Engineer: The target is 2-amino-4-hydroxy-6-hydroxymethyldihydropteridine pyrophosphokinase, a folate-pathway enzyme from Bacteroidota. The site is mostly loops, and the binder is a 119-residue nanobody.

Target sequence: MARVFLLLGGNQGDRLKTLSRAKEEITQRIGELKRESSVYETAPWGFEGDAFFLNQLLVVETEMGAEAVLEAALDIENNLGRRRAEQHWAGRSMDIDILLYDNLIVDKKNLSIPHPRLHLRRFALEPLNEIAGDLEHPVLGKTMSTLLLECKDKLTVTALVDK

Starting nanobody: EVQLVESGGGLVKPGGSLRLSCAASGFTYNTLYMAWFRQAPGKEREFVSKINLGGNINYADSVKGRFTISRDNAKNSLYLQMNSLRAEDTAVYYCARVEESEDGYEIIWGQGTLVTVSS

Predicted structure:
């Protein structure tokens, strides 16, 4: 059994409903949900009219290898995007990123674990600090809490209610 | 531009020793640390040992007390002295240099050298 850290994110449609659906799919197809962070909100990027981005971190226990987890995550993303296109919404509404898979280091063309930019993104570090602040980054050798303190990302990231 | 070439792998009996070398060429300005990783058949690459610019050293628990990392800055070389070798140490051993970049970090890998521990 491996512990995989999955970061969910979306800024389109009913974002809380989409997060809930993604969580169901992950639990059915990838593994048992062990921990989940609060849902975090960040200011929109770029375009006028963009909704605030929502993120939630899940810790899942799985028997699946890292590439199988990636394949399942991509399929879940596609299913959620296809369903929205059929319901008038276009494009992908949910991203599922693998941040960590135990303490493994994978550096392949289609898969990098730890996620190479997790330490640069406050929306990833805030939930990581919430539920695994003492965890050390396998490549950088710093705890998630230390990485959050050093993070230069200026965007405000705010926890919504329910933990 | 940075190239890493490992050497010193081979066949050794359990309880034996090997010394791995890694010669680095090219210049780098943003090195966080140099390291050894290994990959056994059918498994993912795993951390073995690292040494940062200040000389601070870390080992994976599975190799503590048996392996010693060192470097020679004049020769731009990294070494791994492996003692009391066990069958589970059988793997391809990779030298790595971890560089800081604007887009996170970059890992520069050598081509690897095979270590086989077998009776």
């Amino acid at each position: 059994m491996a512990r995989v850290f999955l970061l969910l994110g979306g800024n389109q449609g009913d974002r809380l409903k989409t997060l809930s659906r993604a969580k169901e799919e992950i639990t059915q197809r990838i593994g048992e949900l062990k921990r989940e962070s609060s849902v975090y909100e960040t200011a929109p990027w770029g375009f006028e009219g963009d909704a605030f981005f929502l993120n939630q971190l899940l810790v899942v226990e799985t028997e699946m290898g890292a590439e199988a987890v990636l394949e399942a995550a991509l399929d879940i993303e596609n299913n959620l995007g296809r369903r929205r296109a059929e319901q008038h919404w276009a494009g992908r509404s949910m991203d599922i990123d693998i941040l960590l898979y135990d303490n493994l280091i994978v550096d392949k063309k289609n898969l990098s674990i730890p996620h190479p930019r997790l330490h640069l993104r406050r929306f990833a570090l805030e939930p990581l600090n919430e539920i695994a602040g003492d965890l050390e980054h396998p490549v950088l050798g710093k705890t998630m809490s230390t990485l959050l303190l050093e993070c230069k990302d200026k965007l405000t990231v705010t926890a919504l209610v329910d933990k | 531009e940075v190239q890493l070439v490992e050497s010193g792998g081979g066949l050794v009996k359990p309880g034996g020793s090997l010394r791995l070398s890694c010669a680095a060429s090219g210049f780098t300005y943003n090195t966080l640390y140099m390291a050894w990783f290994r990959q056994a058949p059918g498994k993912e690459r795993e951390f073995v040992s690292k040494i940062n610019l200040g000389g601070n050293i870390n080992y994976a628990d599975s190799v503590k007390g048996r392996f010693t990392i060192s470097r020679d800055n004049a020769k731009n070389s990294l070494y791994l002295q492996m003692n009391s070798l066990r069958a589970e140490d059988t793997a391809v051993y990779y030298c790595a240099r971890v560089e800081e970049s604007e887009d996170g970090y970059e890992i520069i890998w050598g081509q690897g050298t095979l270590v086989t521990v077998s009776s």

Analyst: Every structure and binding effect here comes from computation rather than experiment. Numbering is sequential along each chain, with no antibody scheme. The site covers target stretches around Leu104 to Lys108, Pro114 to Leu120 and His137 to Gly141. Each swap is made in the nanobody and judged against the incumbent, the best design so far.

Engineer: G104V replaces a CDR3 glycine that grazes target Pro116, His119 and Leu120. Where does it stand relative to the incumbent?

Analyst: Behind it in predicted binding. No reliable pose emerges. Valine may crowd the target or restrict a backbone shape that glycine allows.

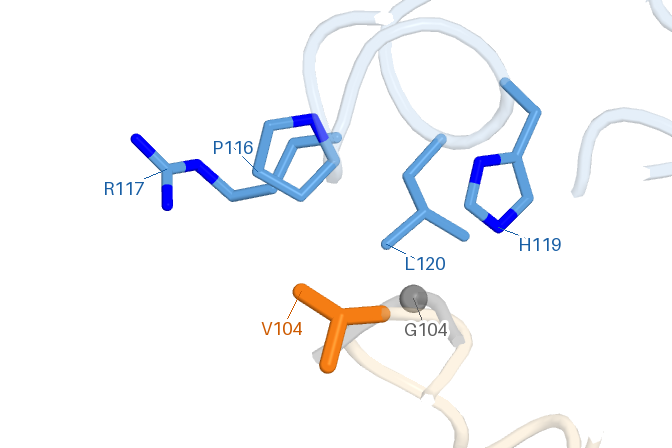
G104V, with the old residue gray, the new one orange, and target Pro116, Arg117, His119 and Leu120 blue. Here and below, any dashes link polar atoms that lie close in one sampled model; some don't hold up in repeat predictions, and the text doesn't count them.

Engineer: CDR3 Glu102 brushes target Leu120. True or false: the E102L design and the incumbent bind about equally?

Analyst: False; it is predicted to bind worse. Its placement is uncertain, and so faint an original contact doesn't explain the loss.

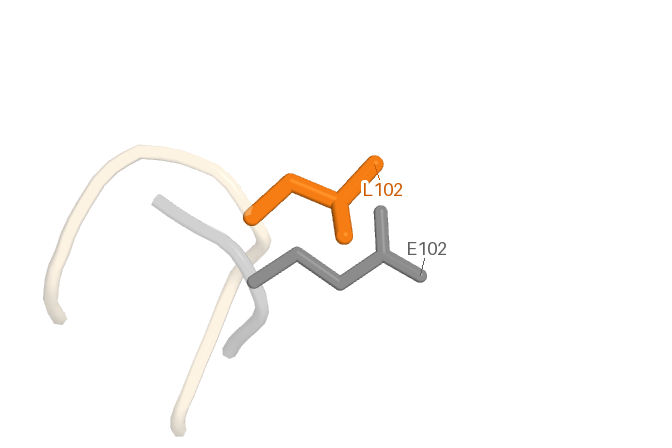
E102L, with no target residue close enough to draw.

Engineer: CDR3 Tyr105 hydrogen-bonds to the backbone of target Pro114 and rests against Pro116, His119, His137, Val139 and Leu140. Does Y105T leave binding better or worse?

Analyst: Worse, by prediction, with no dependable pose. Threonine keeps a hydroxyl but is probably too short to reach that backbone or cover the surrounding surface.

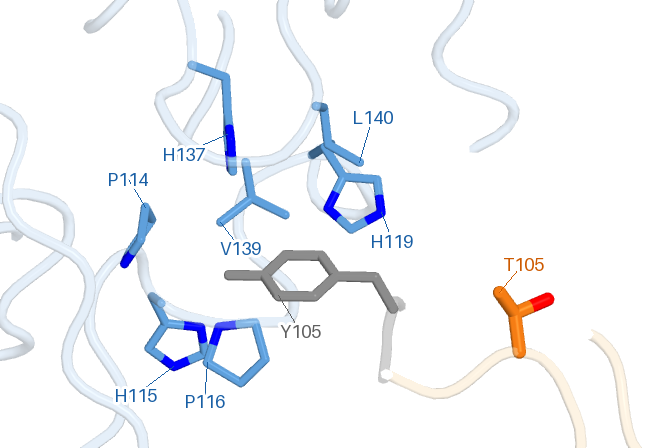
Y105T laid onto the earlier design's pose, beside target Pro114, Pro116 and Val139.

Engineer: Y105D puts aspartate in place of that same tyrosine. Is it harmful or helpful?

Analyst: Harmful to the modelled complex, which has no clear arrangement. Burying a negative charge beside the target's proline, valine and leucine is likely costly, on top of losing the ring.

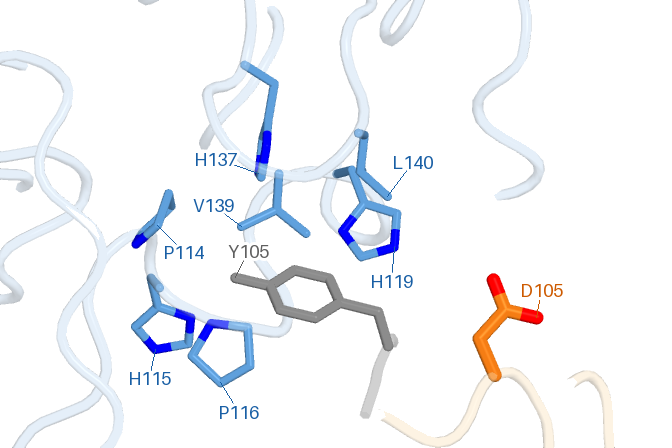
Y105D laid onto the earlier design's pose, beside target Pro116, Val139 and Leu140.

Engineer: With Y105P at that spot, does the nanobody hold on any differently?

Analyst: Yes, its predicted hold weakens, and its position is unresolved. Proline lacks tyrosine's reach and hydroxyl, and may also distort the loop.

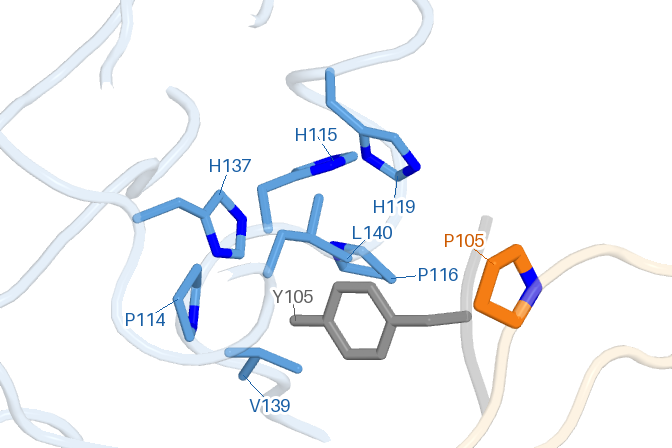
Y105P laid onto the earlier design's pose, beside target Pro114, His115 and Pro116.

Engineer: Y105R trades the tyrosine for a long hydrogen-bond donor. Is it correct that this outperforms the incumbent?

Analyst: No, it is predicted to underperform, again without a trustworthy pose. A flexible, charged chain seems a poor substitute for an aromatic ring here. The starting design remains the incumbent.

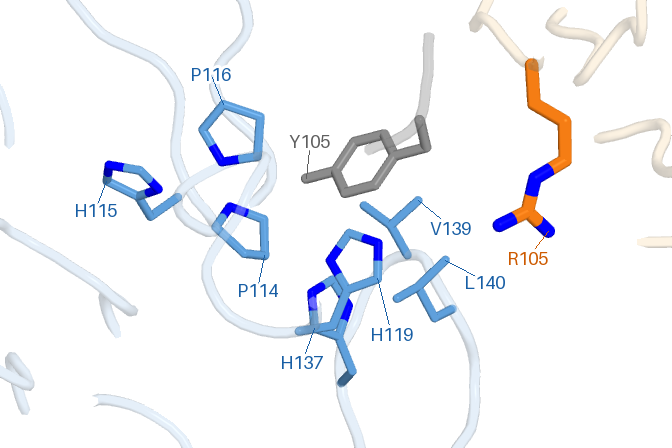
Y105R laid onto the earlier design's pose, beside target His119, His137 and Leu140.

Engineer: CDR2 Gly54 has no consistent contact with the target. Where does G54D stand?

Analyst: Ahead in predicted binding, so it becomes the incumbent. Asp54 makes no lasting contact either, leaving the gain unexplained by contacts. It might influence the loop's shape or the nanobody's surface charge.

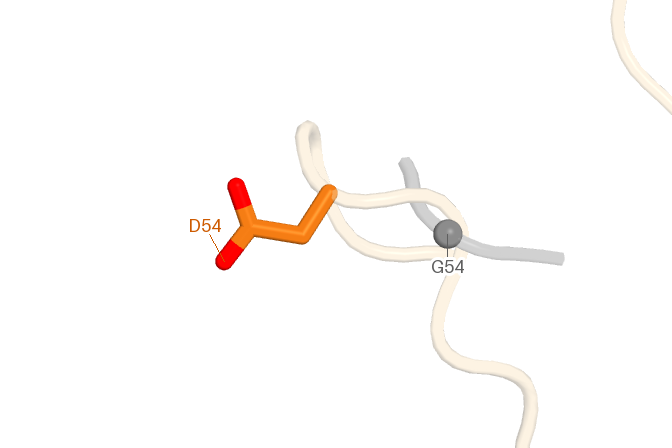
G54D, with no target residue near enough to show.

Engineer: In this incumbent, CDR2 Lys50 hydrogen-bonds to the backbone of target Leu140. True or false: K50F binds about equally?

Analyst: False; predicted binding is far worse, and no convincing pose appears. Phenylalanine's side chain cannot donate that bond, and its rigid ring may not fit where slender lysine does.

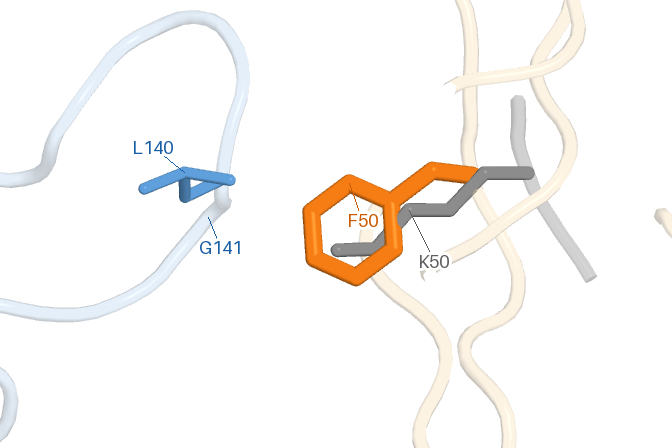
K50F beside target Leu140 and Gly141.

Engineer: Nanobody Gly104 now skims target Pro116, Arg117, His119 and Leu120. Is binding better or worse with G104Y?

Analyst: Far worse, as computed, with no settled placement. Together with the valine result, this suggests that the loop has little room for a side chain here.

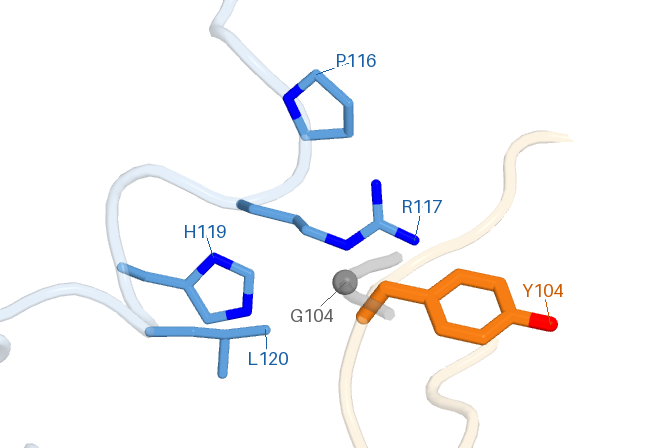
G104Y beside target Pro116, Arg117, His119 and Leu120.

Engineer: CDR3 Ile107 sits against target Val139. Is I107T harmful or helpful?

Analyst: Very harmful to predicted binding, and the pose becomes uncertain. Threonine branches like isoleucine but is smaller and polar, so it probably gives up hydrophobic contact with that valine.

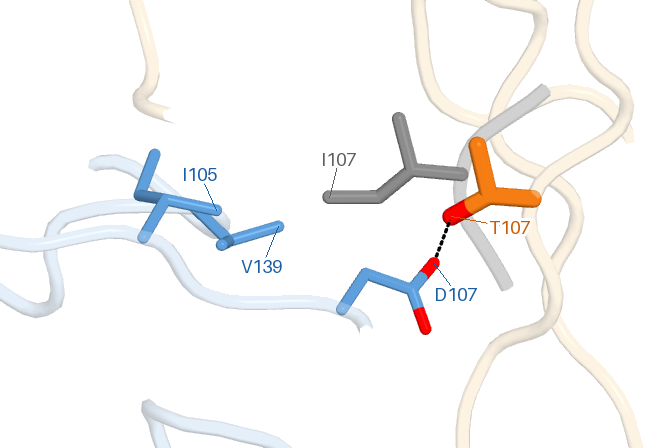
I107T beside target Ile105, Asp107 and Val139.

Engineer: Nanobody Glu102 still just reaches target Leu120. Does E102W change the hold?

Analyst: Yes, the predicted hold is much weaker, with no reliable pose. Both leucine and tryptophan lose here, so this peripheral position may prefer a charged, water-friendly side chain.

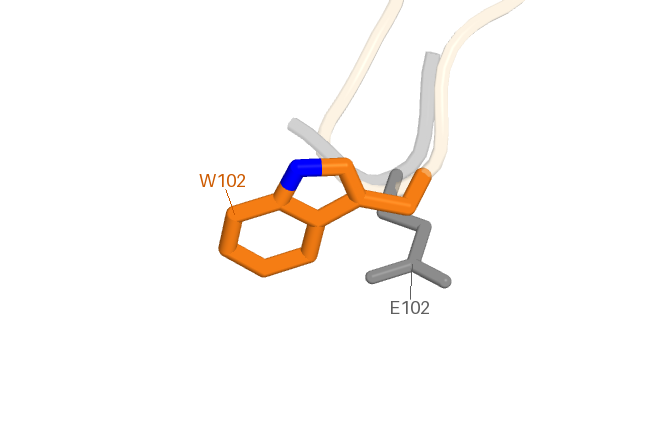
E102W, with no target residue within drawing distance.

Engineer: I107L exchanges the isoleucine lying on target Val139 for its isomer. Does it outperform the incumbent?

Analyst: No, it is predicted to underperform. Nanobody Leu107 loses the contact with target Val139 and only brushes target Ile105. Size and hydrophobicity hardly change, so the position of the branch appears to matter.

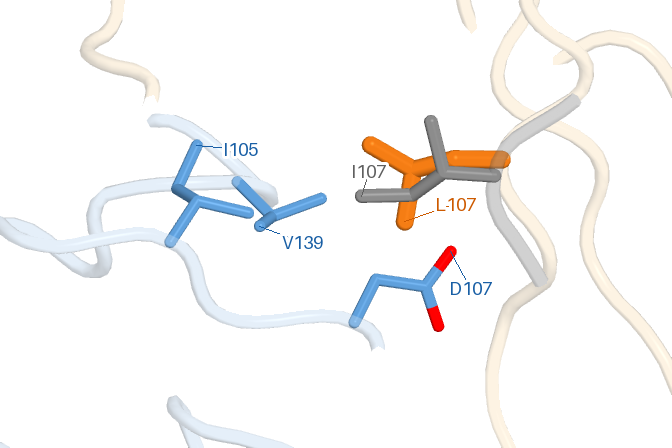
I107L beside target Ile105, Asp107 and Val139.

Engineer: CDR3 Glu100 has no stable target contact. Where does E100I stand against the incumbent?

Analyst: Ahead in predicted binding, and it is carried forward with G54D. Ile100 lightly touches target His119, while nanobody Tyr105 stops leaning on that histidine. This exchange doesn't clearly explain the gain; removing a charge or reshaping CDR3 may contribute.

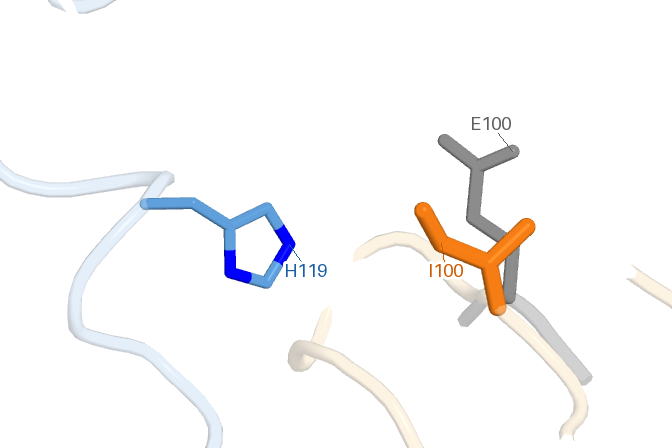
E100I beside target His119.

Engineer: G104A adds a methyl to the glycine grazing target Pro116, Arg117, His119 and Leu120. True or false: binding stays about equal?

Analyst: False; computed binding is worse. Ala104 keeps only light contact with target His119 and Leu120, although nanobody Tyr105 regains its packing against that histidine. Even a methyl seems to disturb the loop's fit.

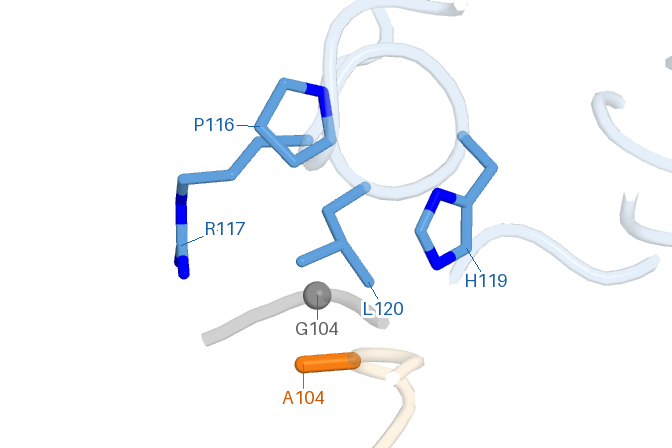
G104A beside target Pro116, Arg117, His119 and Leu120.

Engineer: Nanobody Lys50 now only brushes target Val139. Does K50Q leave binding better or worse?

Analyst: Far worse in the prediction, with no well-defined pose. That faint contact cannot explain it. Since polar glutamine and nonpolar phenylalanine both lose heavily, lysine's positive charge or reach may be what matters.

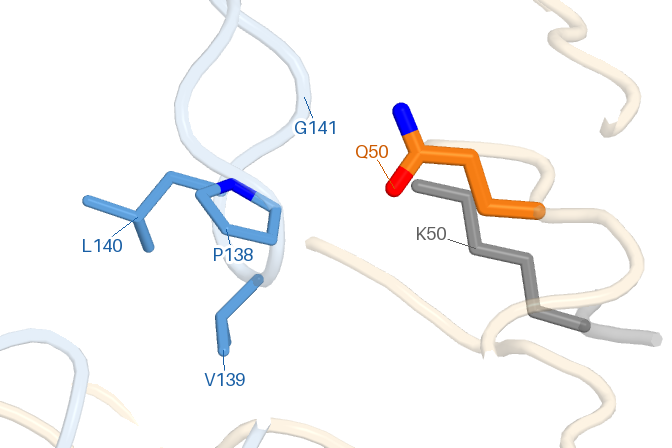
K50Q beside target Pro138, Val139, Leu140 and Gly141.

Engineer: Nanobody Tyr105 now bonds to the backbone of target Pro114, shares a backbone-to-backbone hydrogen bond with Pro116, and lies against Pro116, His137, Val139 and Leu140. Is Y105I harmful or helpful?

Analyst: Harmful to predicted binding. Ile105 keeps the backbone bond with target Pro116 and contacts His119, Val139 and Leu140, while nanobody Ile100 settles against target His119. The bond to target Pro114 and the packing with Pro116 and His137 disappear. Hydrophobicity apparently does only part of tyrosine's job.

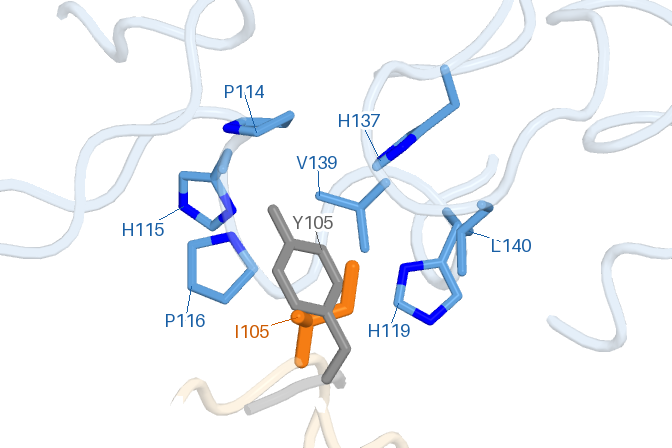
Y105I beside target Pro114, Pro116, His119, His137, Val139 and Leu140.

Engineer: CDR1 Tyr33 rests on target Val139 and hydrogen-bonds to its backbone. Does the Y33V design hold on any differently?

Analyst: Yes, its expected hold is far weaker, and its placement is unclear. Valine has no hydroxyl and much less reach, so it probably forfeits both interactions.

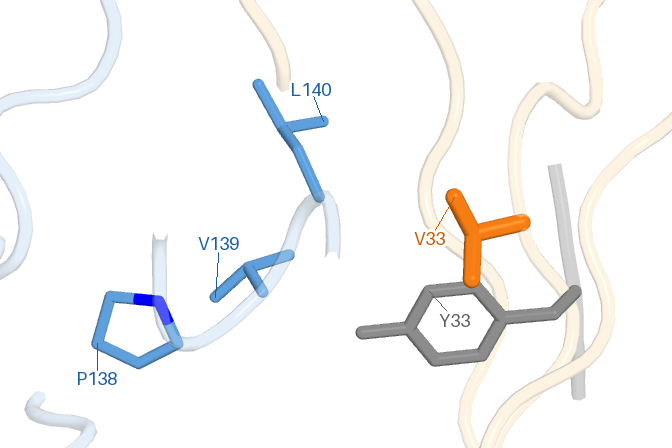
Y33V beside target Pro138, Val139 and Leu140.

Engineer: CDR2 Asn52 makes no persistent target contact. Is it correct that N52W outperforms the incumbent?

Analyst: Yes, it is predicted to bind far better and becomes the incumbent. Trp52 lies against target Gly141. Glycine leaves its backbone accessible, plausibly offering a flat surface that the broad indole can cover and asparagine cannot.

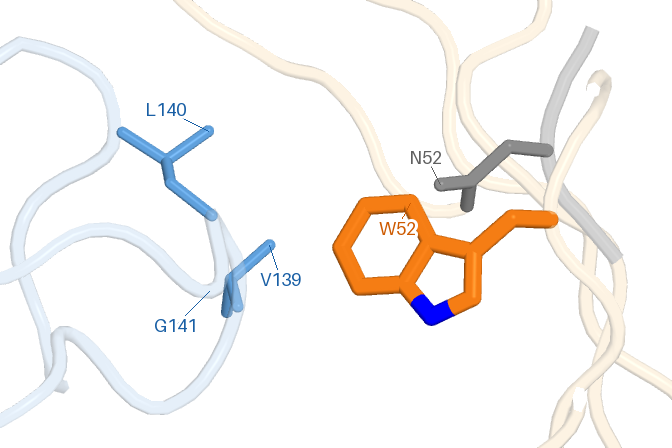
N52W beside target Val139, Leu140 and Gly141.

Engineer: Which design is best overall?

Analyst: The one carrying G54D, E100I and N52W, with far better predicted binding than the start and a confidently modelled interface.

Its sequence: EVQLVESGGGLVKPGGSLRLSCAASGFTYNTLYMAWFRQAPGKEREFVSKIWLDGNINYADSVKGRFTISRDNAKNSLYLQMNSLRAEDTAVYYCARVEISEDGYEIIWGQGTLVTVSS

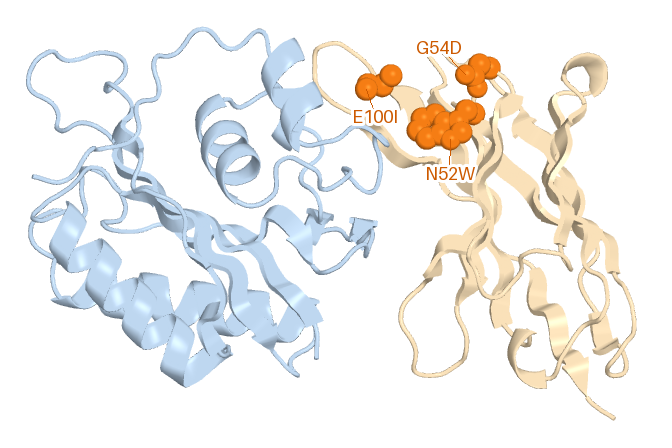
The whole final complex, with the target pale blue, the nanobody pale orange and the side chains that differ from the start as orange spheres.

Engineer: What does this target want from a binder?

Analyst: The predictions favor aromatic side chains against its loops, with tyrosines also bonding to the backbone. Nanobody Tyr105 bridges the target's Pro114 and Val139 loops, Tyr33 grips target Val139, and Trp52 covers target Gly141.

Around them, nanobody Leu32 meets target Leu140. In the framework, Phe37 contacts target Ile105, Glu44 contacts target Leu104, and Trp109 hydrogen-bonds to target Asp107, though no swap tests these positions.

The predictions also favor a nanobody with lysine at 50, glutamate at 102, glycine at 104 and isoleucine at 107, which ends up against target Asp107. Its Asp54 and Ile100 help for less clear reasons. They disfavor replacing either tyrosine, adding bulk at 104, putting a neutral residue at 50, making 102 hydrophobic, or changing the shape or polarity of 107.